# Mutating a helical minibinder against YhcF

The starting design was a 79-residue minibinder that laid its first helix against YhcF, a GntR-family transcriptional regulator from Sporosarcina.

Target sequence, possibly a single domain of the protein: MLEMDGEKPIYVQIAEWLEREIIDETLKTDAKVYSQYQLAELFNINPATAGKGLTILLDAELIYKKRGLGTFVSADARKKLLAKRKDRTLRRLVHELLDEAKLLGIEEEQLFQLIRAERKERL

Starting design: SEAERNRRLVQMAKLLKLRYRAARDNGEPTEGVKAKAREYTGFLAEHKILNRESVEEVARALREVLGPEEADAFARAAQ

A model of the two together, with the target as the first chain:
């Protein structure tokens, strides 16, 4: 849910929450997205703030408007979001891994062996 | 706090209502949302962690999802 005292503005958190709804396929391609008033009721916030969250997704073309009918999930939205998460999250984790390996004096080949071992353990 | 916990638990009920409406409005099955709502109300009734006002809010939010009989039964059991 939302972090009311968080570092991120509320409307950014709403946008990220909506992105998760698309990624987990609660909202599928062409599904009607929640209105700013539905989001405002859910999160107990100003509708204008919820509207700013929706605008972030509109600007990124993750959702689209049908005039007079509401807002809907774009066909490529999930694909775009997964690609974005893969790039950012995986890259960050790899950097953290490399930093720790440097600190511990672990060679690159040892890292590959560790990754292979962990993968086998996960089935 | 207890007040914040109750607000978050009520919010979950409101989220289930919202997802029920979304599934219905998009012509998708609602059985999954109903099952989650029953599991959720069962948990809340068993552990009795909501104050009276929040029990009533959850029951109101989930009345559309579960129907009046199940919502009323939850409200009685959760007190």
């Amino acid at each position: 849910m939302l972090e009311m005292d968080g570092e991120k503005p509320i409307y950014v958190q709403i946008a990220e929450w909506l992105e998760r709804e698309i990624i987990d396929e609660t909202l599928k391609t062409d599904a009607k997205v929640y209105s700013q008033y539905q989001l405002a009721e859910l999160f107990n916030i100003n509708p204008a703030t919820a509207g700013k969250g929706l605008t972030i997704l509109l600007d990124a073309e993750l959702i689209y408007k049908k005039r007079g009918l509401g807002t809907f999930v774009s066909a490529d939205a999930r694909k775009k979001l997964l690609a974005k998460r893969k790039d950012r999250t995986l890259r960050r984790l790899v950097h953290e891994l490399l930093d720790e390996a440097k600190l511990l004096g672990i060679e690159e080949e040892q890292l590959f062996q560790l990754i292979r071992a962990e993968r086998k353990e996960r089935l | 706090s207890e007040a914040e916990r109750n607000r978050r638990l009520v919010q979950m009920a409101k989220l289930l209502k919202l997802r029920y409406r979304a599934a219905r409005d998009n012509g998708e099955p609602t059985e999954g949302v109903k099952a989650k709502a029953r599991e959720y109300t069962g948990f809340l009734a068993e552990h009795k962690i909501l104050n009276r006002e929040s029990v009533e809010e959850v029951a109101r939010a989930l009345r559309e999802v579960l129907g009046p009989e199940e919502a009323d039964a939850f409200a009685r059991a959760a007190q």

Along that helix, Q11 rested on the target's M1 and hydrogen-bonded to the backbone of its L42. The binder's L15 lay against target M1, W17 and L42, and its L18 against target Y34, Q38 and L42. Farther on, R19 formed a salt bridge with target E21 and leaned on T26, while the binder's N26 reached a target loop, touching A31 and hydrogen-bonding to the K32 backbone.

All structures and binding outcomes here were predicted by computation, and none was measured. Each mutant was built on, and compared with, the best design up to that point, called the working design. Mutated positions always belong to the binder.

## E2A and E57A

The first mutant replaced two glutamates with alanine, E2 in the first helix and E57 in the third. Neither had lasting contact with the target. The mutant ranked about level with the starting design and was not kept. The alanines made no steady contacts either, suggesting that these sites had little bearing on the interface.

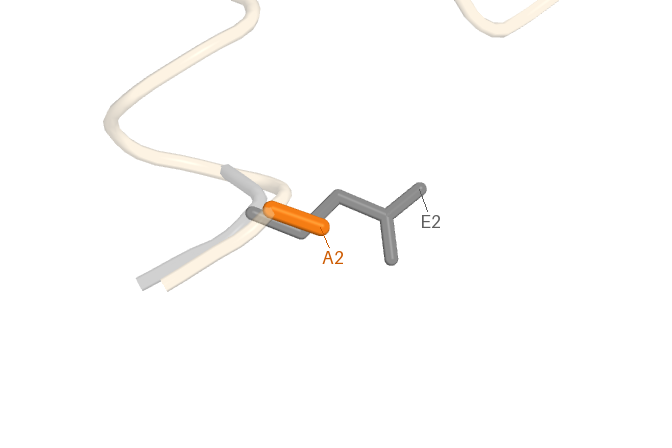
E2A, with the old side chain in gray and the new one in orange; target residues, blue in the close-ups, are too distant to appear here. Each close-up shows one of several predicted models, with close polar atoms joined by dashes; the discussion ignores those that don't recur across predictions.

## Q11L

Leucine took the place of the glutamine that touched target M1 and hydrogen-bonded to the L42 backbone. This mutant scored below the working design, and its position on the target was uncertain. Leucine's side chain cannot form hydrogen bonds, which may account for the loss.

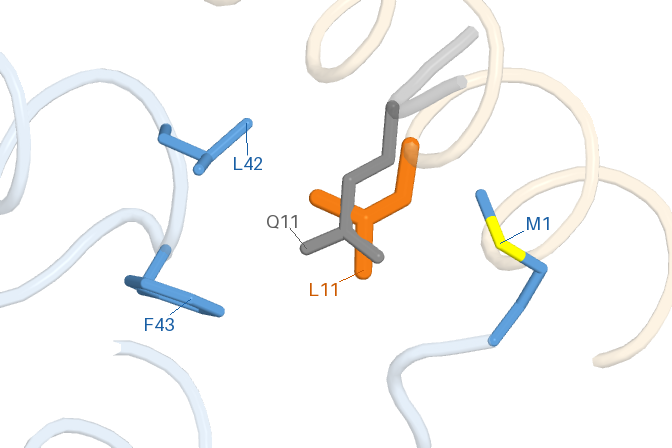
Q11L beside target M1, L42 and F43.

## M12V

M12, on the first helix, only grazed the target's M1. Changing it to the shorter, branched valine left the ranking essentially unchanged, and methionine stayed. Valine brushed M1 just as lightly, so there was probably little to gain or lose.

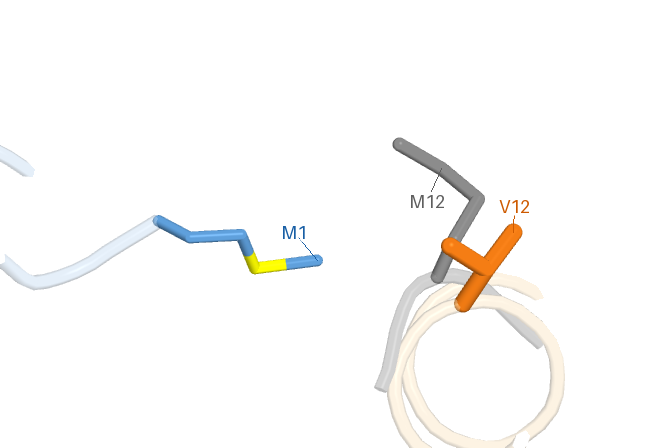
M12V with target M1.

## L18P

Proline was put in place of L18, which sat mid-helix against target Y34, Q38 and L42. The mutant came out far behind in the prediction, with no reliable placement on the target. Proline lacks the backbone NH that a helix needs, so it likely distorted the binding helix as well as removing leucine's packing.

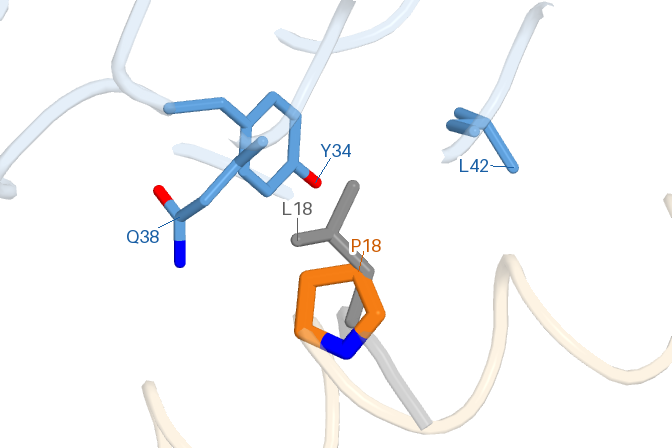
L18P laid onto the earlier design's pose, with target Y34, Q38 and L42.

## M12F

The methionine that skimmed target M1 was next exchanged for phenylalanine. The result was roughly a tie, and the working design stood. The ring also made only glancing contact with M1. With smaller and larger side chains faring alike, position 12 appeared peripheral.

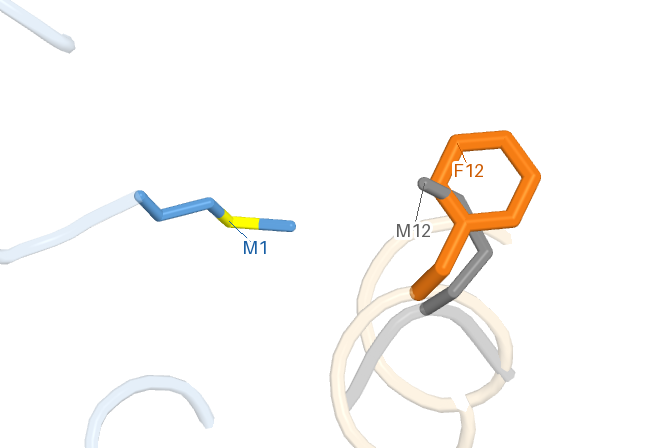
M12F next to target M1.

## R19Y

R19, which paired with the charge of target E21 and lay against T26, became tyrosine. This mutant ranked better and became the working design. Tyrosine hydrogen-bonded to E21 and packed against both E21 and T26. Its ring plausibly supplied a broader, more rigid contact surface, while its hydroxyl still gave the carboxylate a polar partner.

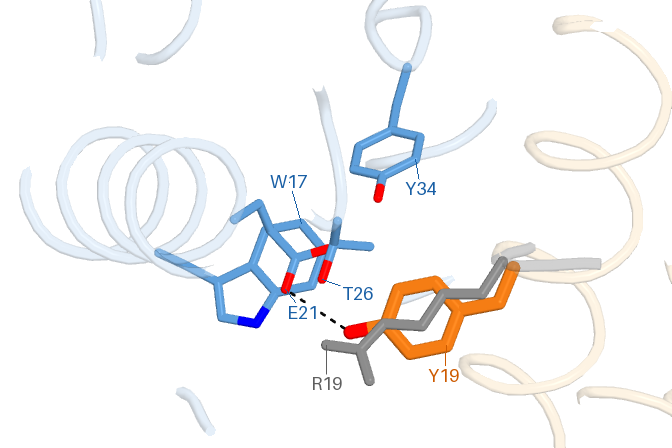
R19Y among target W17, E21, T26 and Y34.

## R21N

The binder's R21 had a salt bridge with target E41 before it was shortened to a neutral asparagine. The mutant scored above the working design, so R21N was carried forward with R19Y. Asparagine gave up the bridge and only brushed target Q38, and these contacts do not explain the gain.

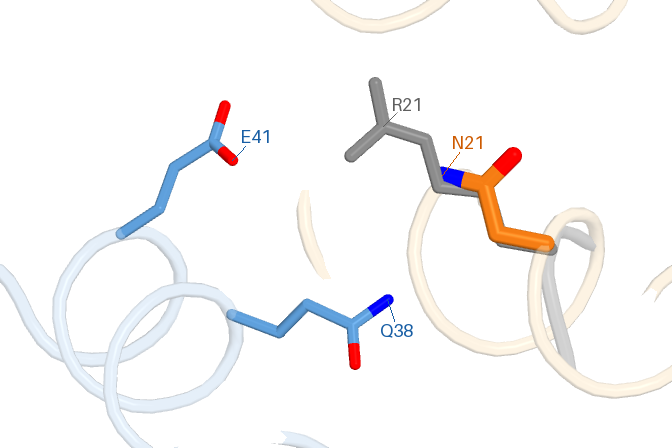
R21N with target Q38 and E41.

## L15K

Lysine replaced L15, the leucine nestled against target M1, W17 and L42. In the prediction, this mutant came out behind. Lysine kept only a faint contact with L42, and the binder's Q11 lost its hydrogen bond to that residue's backbone. A flexible, charged side chain seemed a poor match for three hydrophobic neighbors.

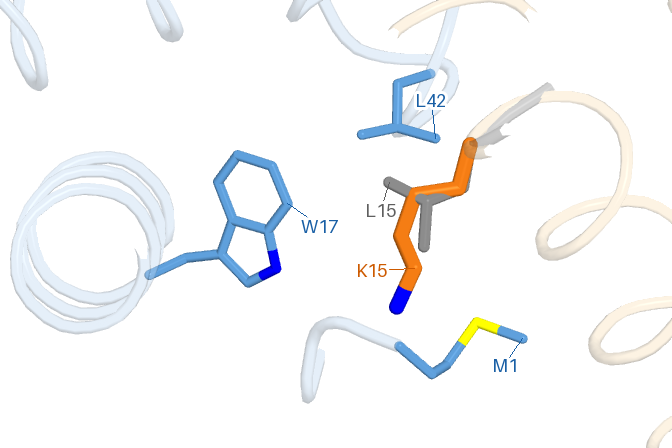
L15K facing target M1, W17 and L42.

## K17L

The binder's K17, which formed a salt bridge with target E41 in the working design, was changed to leucine. The mutant ranked far worse.

Leucine found no steady partner, and contacts shifted along the helix. The binder's K14 took over the bridge to E41 but left target L42, and A22 came away from target Y34. Meanwhile, binder R8 and Q11 picked up target E3 and L2, respectively. The bridge from position 17 may have helped hold the helix in place in a way that one from position 14 could not.

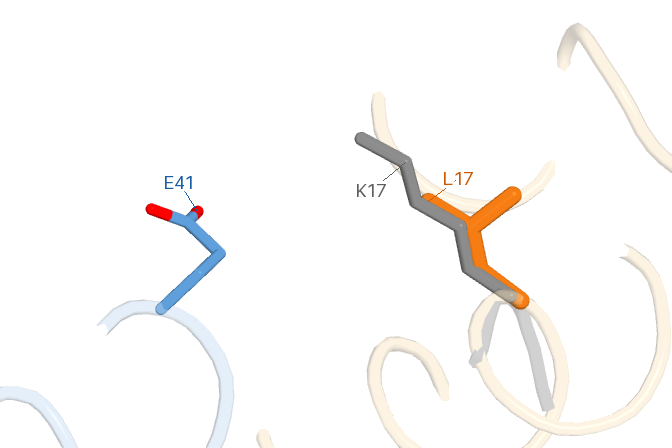
L17 in place of K17, with target E41.

## L18V

Valine was substituted for L18, which in the working design rested on target Y34 and Q38. It scored far below the leucine version. V18 touched Y34 and L42 but not Q38, and the binder's Q11 lost its hydrogen bond to the L42 backbone. Valine is shorter and less suited to helices, so this site probably needed leucine's reach and shape as well as its hydrophobicity.

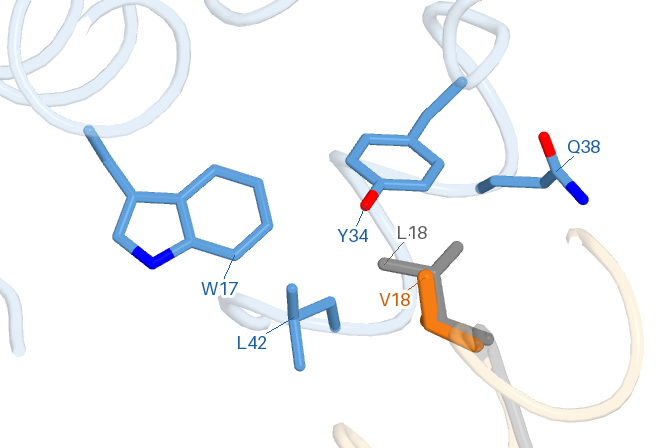
L18V amid target W17, Y34, Q38 and L42.

## L18V and N26E

This mutant combined valine at position 18, where leucine met target Y34 and Q38, with glutamate in place of N26, which touched target A31 and bonded to the K32 backbone. The pair ranked far worse, and the model could not settle on a binding arrangement. L18V had been very costly alone, so glutamate's own effect remained unclear.

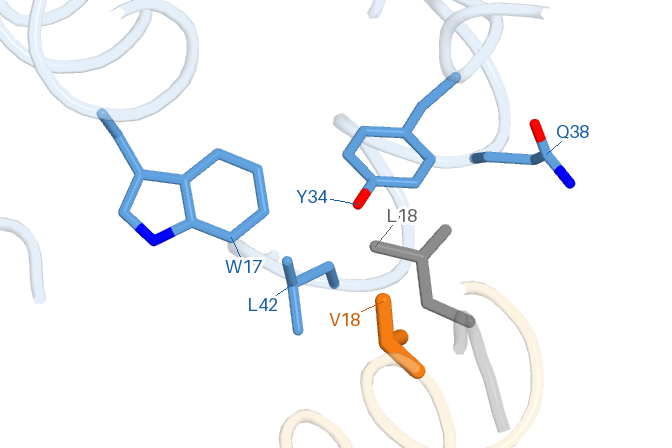
L18V laid onto the earlier design's pose, with target W17, Y34, Q38 and L42.

## L15I and N26L

Isoleucine replaced L15 against target M1, W17 and L42, and leucine replaced N26 at the target's A31 and K32. Together they came out far behind in the prediction, without a trustworthy pose. Isoleucine branches closer to the backbone and might have fitted poorly, while leucine could not make asparagine's hydrogen bond. Either or both could have been responsible.

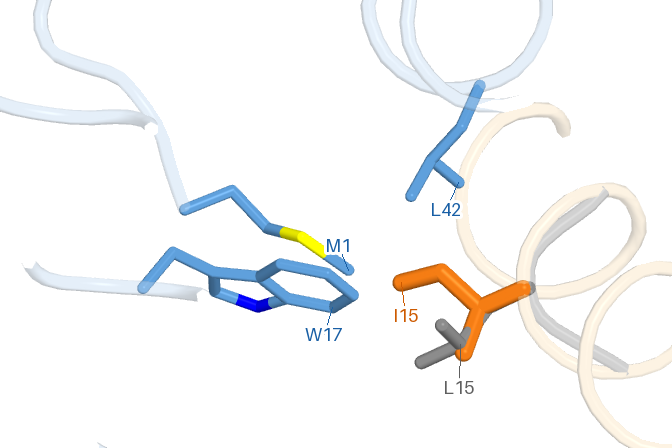
L15I superimposed on the earlier design's pose, near target M1, W17 and L42.

## K14S and K17P

Two lysines changed together: K14, which lay on target L42, became serine, and K17, the partner of target E41, became proline. The mutant scored far below the working design, and how it would dock was unresolved. Serine offers little packing surface, and proline removes the charge and tends to kink a helix. Their shares of the loss could not be separated.

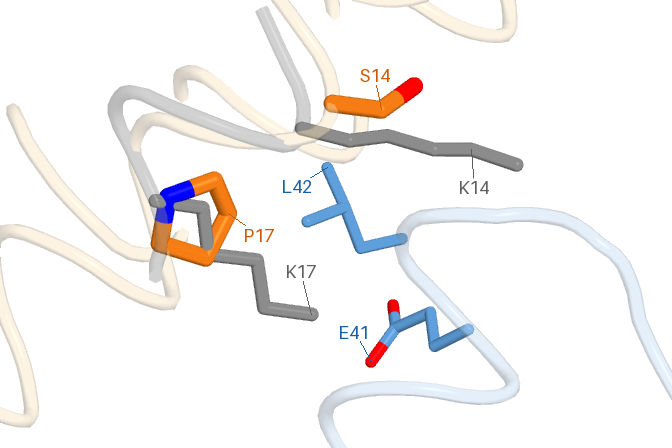
K14S and K17P placed on the earlier design's pose, with target E41 and L42.

## L15A

L15 was trimmed to alanine at its contact with target M1, W17 and L42. The mutant ranked far worse. Alanine scarcely reached L42, and the binder's Q11 gained contact with target F43 while losing its hydrogen bond to the L42 backbone. Like the lysine result, this suggested that the patch needed a hydrophobic side chain large enough to cover it.

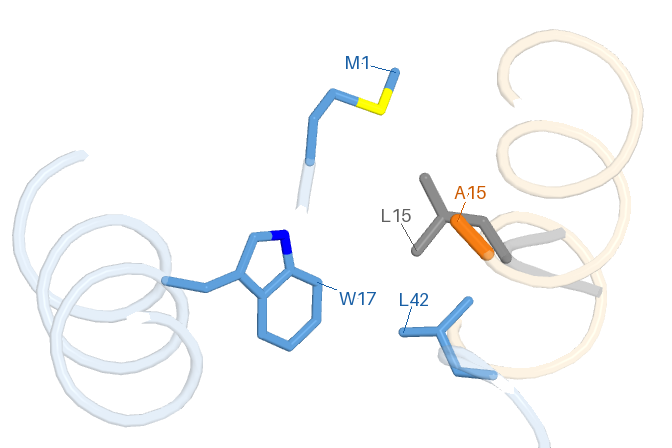
L15A opposite target M1, W17 and L42.

## L18V and A22M

Here valine replaced L18 at target Y34 and Q38, and methionine replaced A22, which also touched Y34 from one helical turn along. The prediction put this mutant far behind and gave it no dependable pose. Methionine's extra bulk evidently did not compensate for the shorter valine, though its separate effect was unknown.

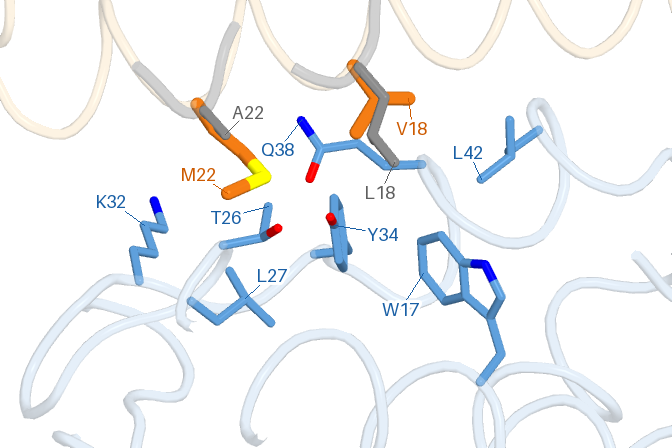
L18V and A22M with target residues including L27, K32, Y34, Q38 and L42.

## A22Q

The small A22, resting on target Y34, was lengthened to glutamine. This mutant scored far below the working design. Glutamine kept the Y34 contact and added a hydrogen bond to the target's K32 backbone, and binder Q11 gained contact with target L2. However, the binder's N26 lost both its own bond to K32 and its contact with A31. The long side chain apparently displaced an existing anchor in making its new bond.

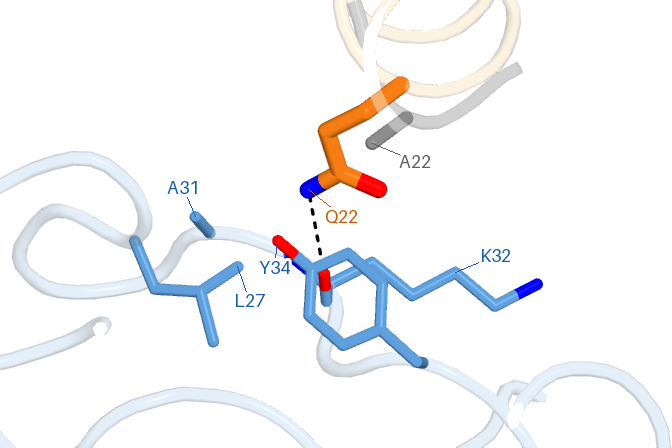
A22Q near target L27, A31, K32 and Y34.

## Y19R

Y19, which hydrogen-bonded to target E21 and packed against E21 and T26, was returned to arginine. The reversion ranked worse, and tyrosine stayed. Arginine restored the salt bridge and touched T26 but lacked the packing on E21, supporting the idea that the ring's fit counted for more than charge pairing here.

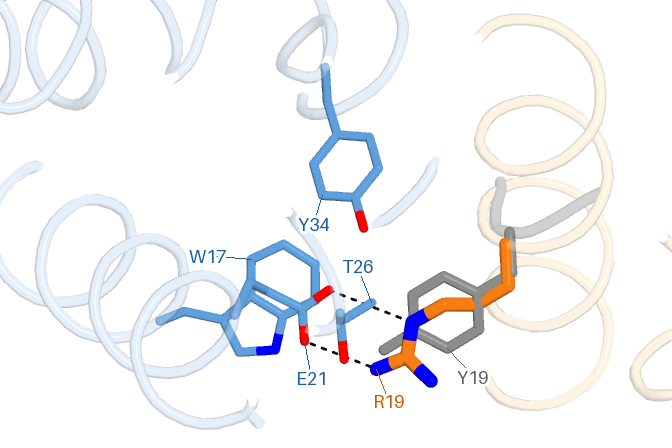
Y19R with target W17, E21, T26 and Y34.

## A22N and R24Q

Asparagine replaced A22 beside target Y34, and glutamine replaced R24, which had no steady contact with the target. This mutant came out ahead in the prediction, and both mutations entered the working design.

N22 packed on Y34 and hydrogen-bonded to the target's K32 backbone, as glutamine had. This time the binder's N26 kept its contacts and gained packing against K32, while Q24 stayed clear of the target. Being one carbon shorter than glutamine, asparagine may have left room for N26. Neither mutation was tested alone, however, so the gain belonged to the pair.

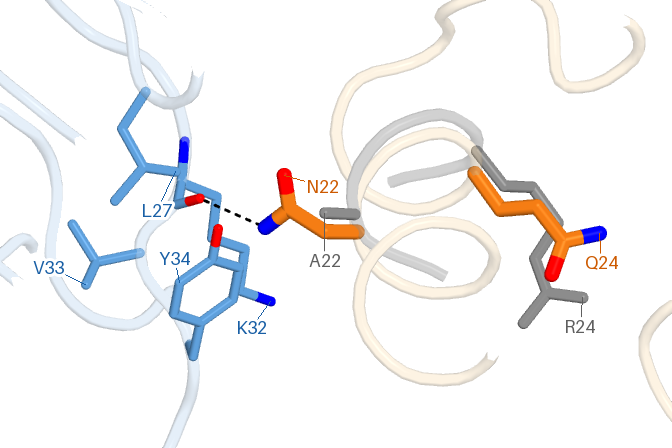
A22N and R24Q with target L27, K32, V33 and Y34.

## L16Y and E28R

L16 in the first helix became tyrosine, and E28 in the following loop became arginine. Neither original residue had a persistent target contact. The mutant scored about the same as the working design and was set aside. Both new side chains also stayed off the target, and a new contact between binder L18 and target W17 brought no evident benefit.

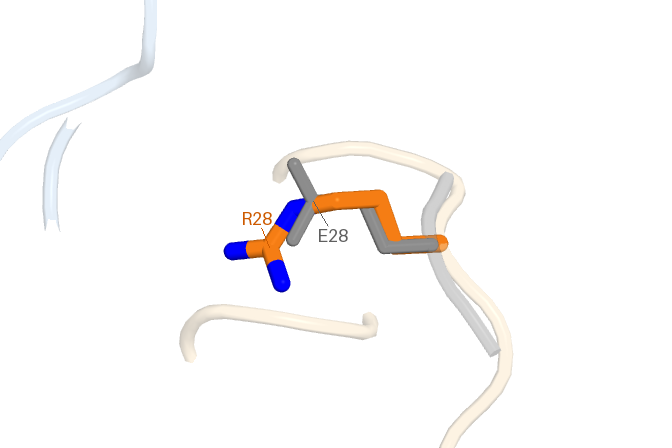
E28R, with no target residue close enough to be drawn.

## The final design and what the target favors

The best design carried R19Y, R21N, A22N and R24Q. It ranked far better than the start, and its interface was predicted with confidence.

Final design: SEAERNRRLVQMAKLLKLYYNNAQDNGEPTEGVKAKAREYTGFLAEHKILNRESVEEVARALREVLGPEEADAFARAAQ

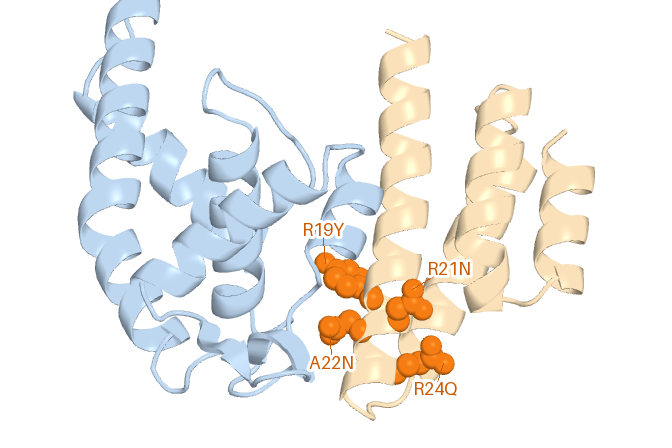
The final complex, with the target in pale blue, the binder in pale orange and side chains that differ from the start as orange spheres.

The predictions favor an unbroken first helix with leucine at binder position 15, covering target M1, W17 and L42, and at 18, against Y34 and Q38. They also favor lysine at 17 for the salt bridge to target E41, and tyrosine at 19 for packing and hydrogen bonding at target E21 and packing on T26. Glutamine was preferred to leucine at 11, although in the final model it rested on target L2 without its original hydrogen bond.

At the target's A31–Y34 loop, the favored arrangement is two short amides, binder N22 and N26, both bonding to the K32 backbone, with the caveat that N22 arrived together with Q24. At binder position 21, asparagine was preferred to arginine, so not every salt bridge was worth keeping.

The predictions argue against proline in the binding helix, smaller or charged replacements for the two leucines, leucine at 17, and glutamine at 22, where a new hydrogen bond came at a neighbor's expense. The mutations tried at binder positions 2, 12, 16, 28 and 57 made little difference to predicted binding.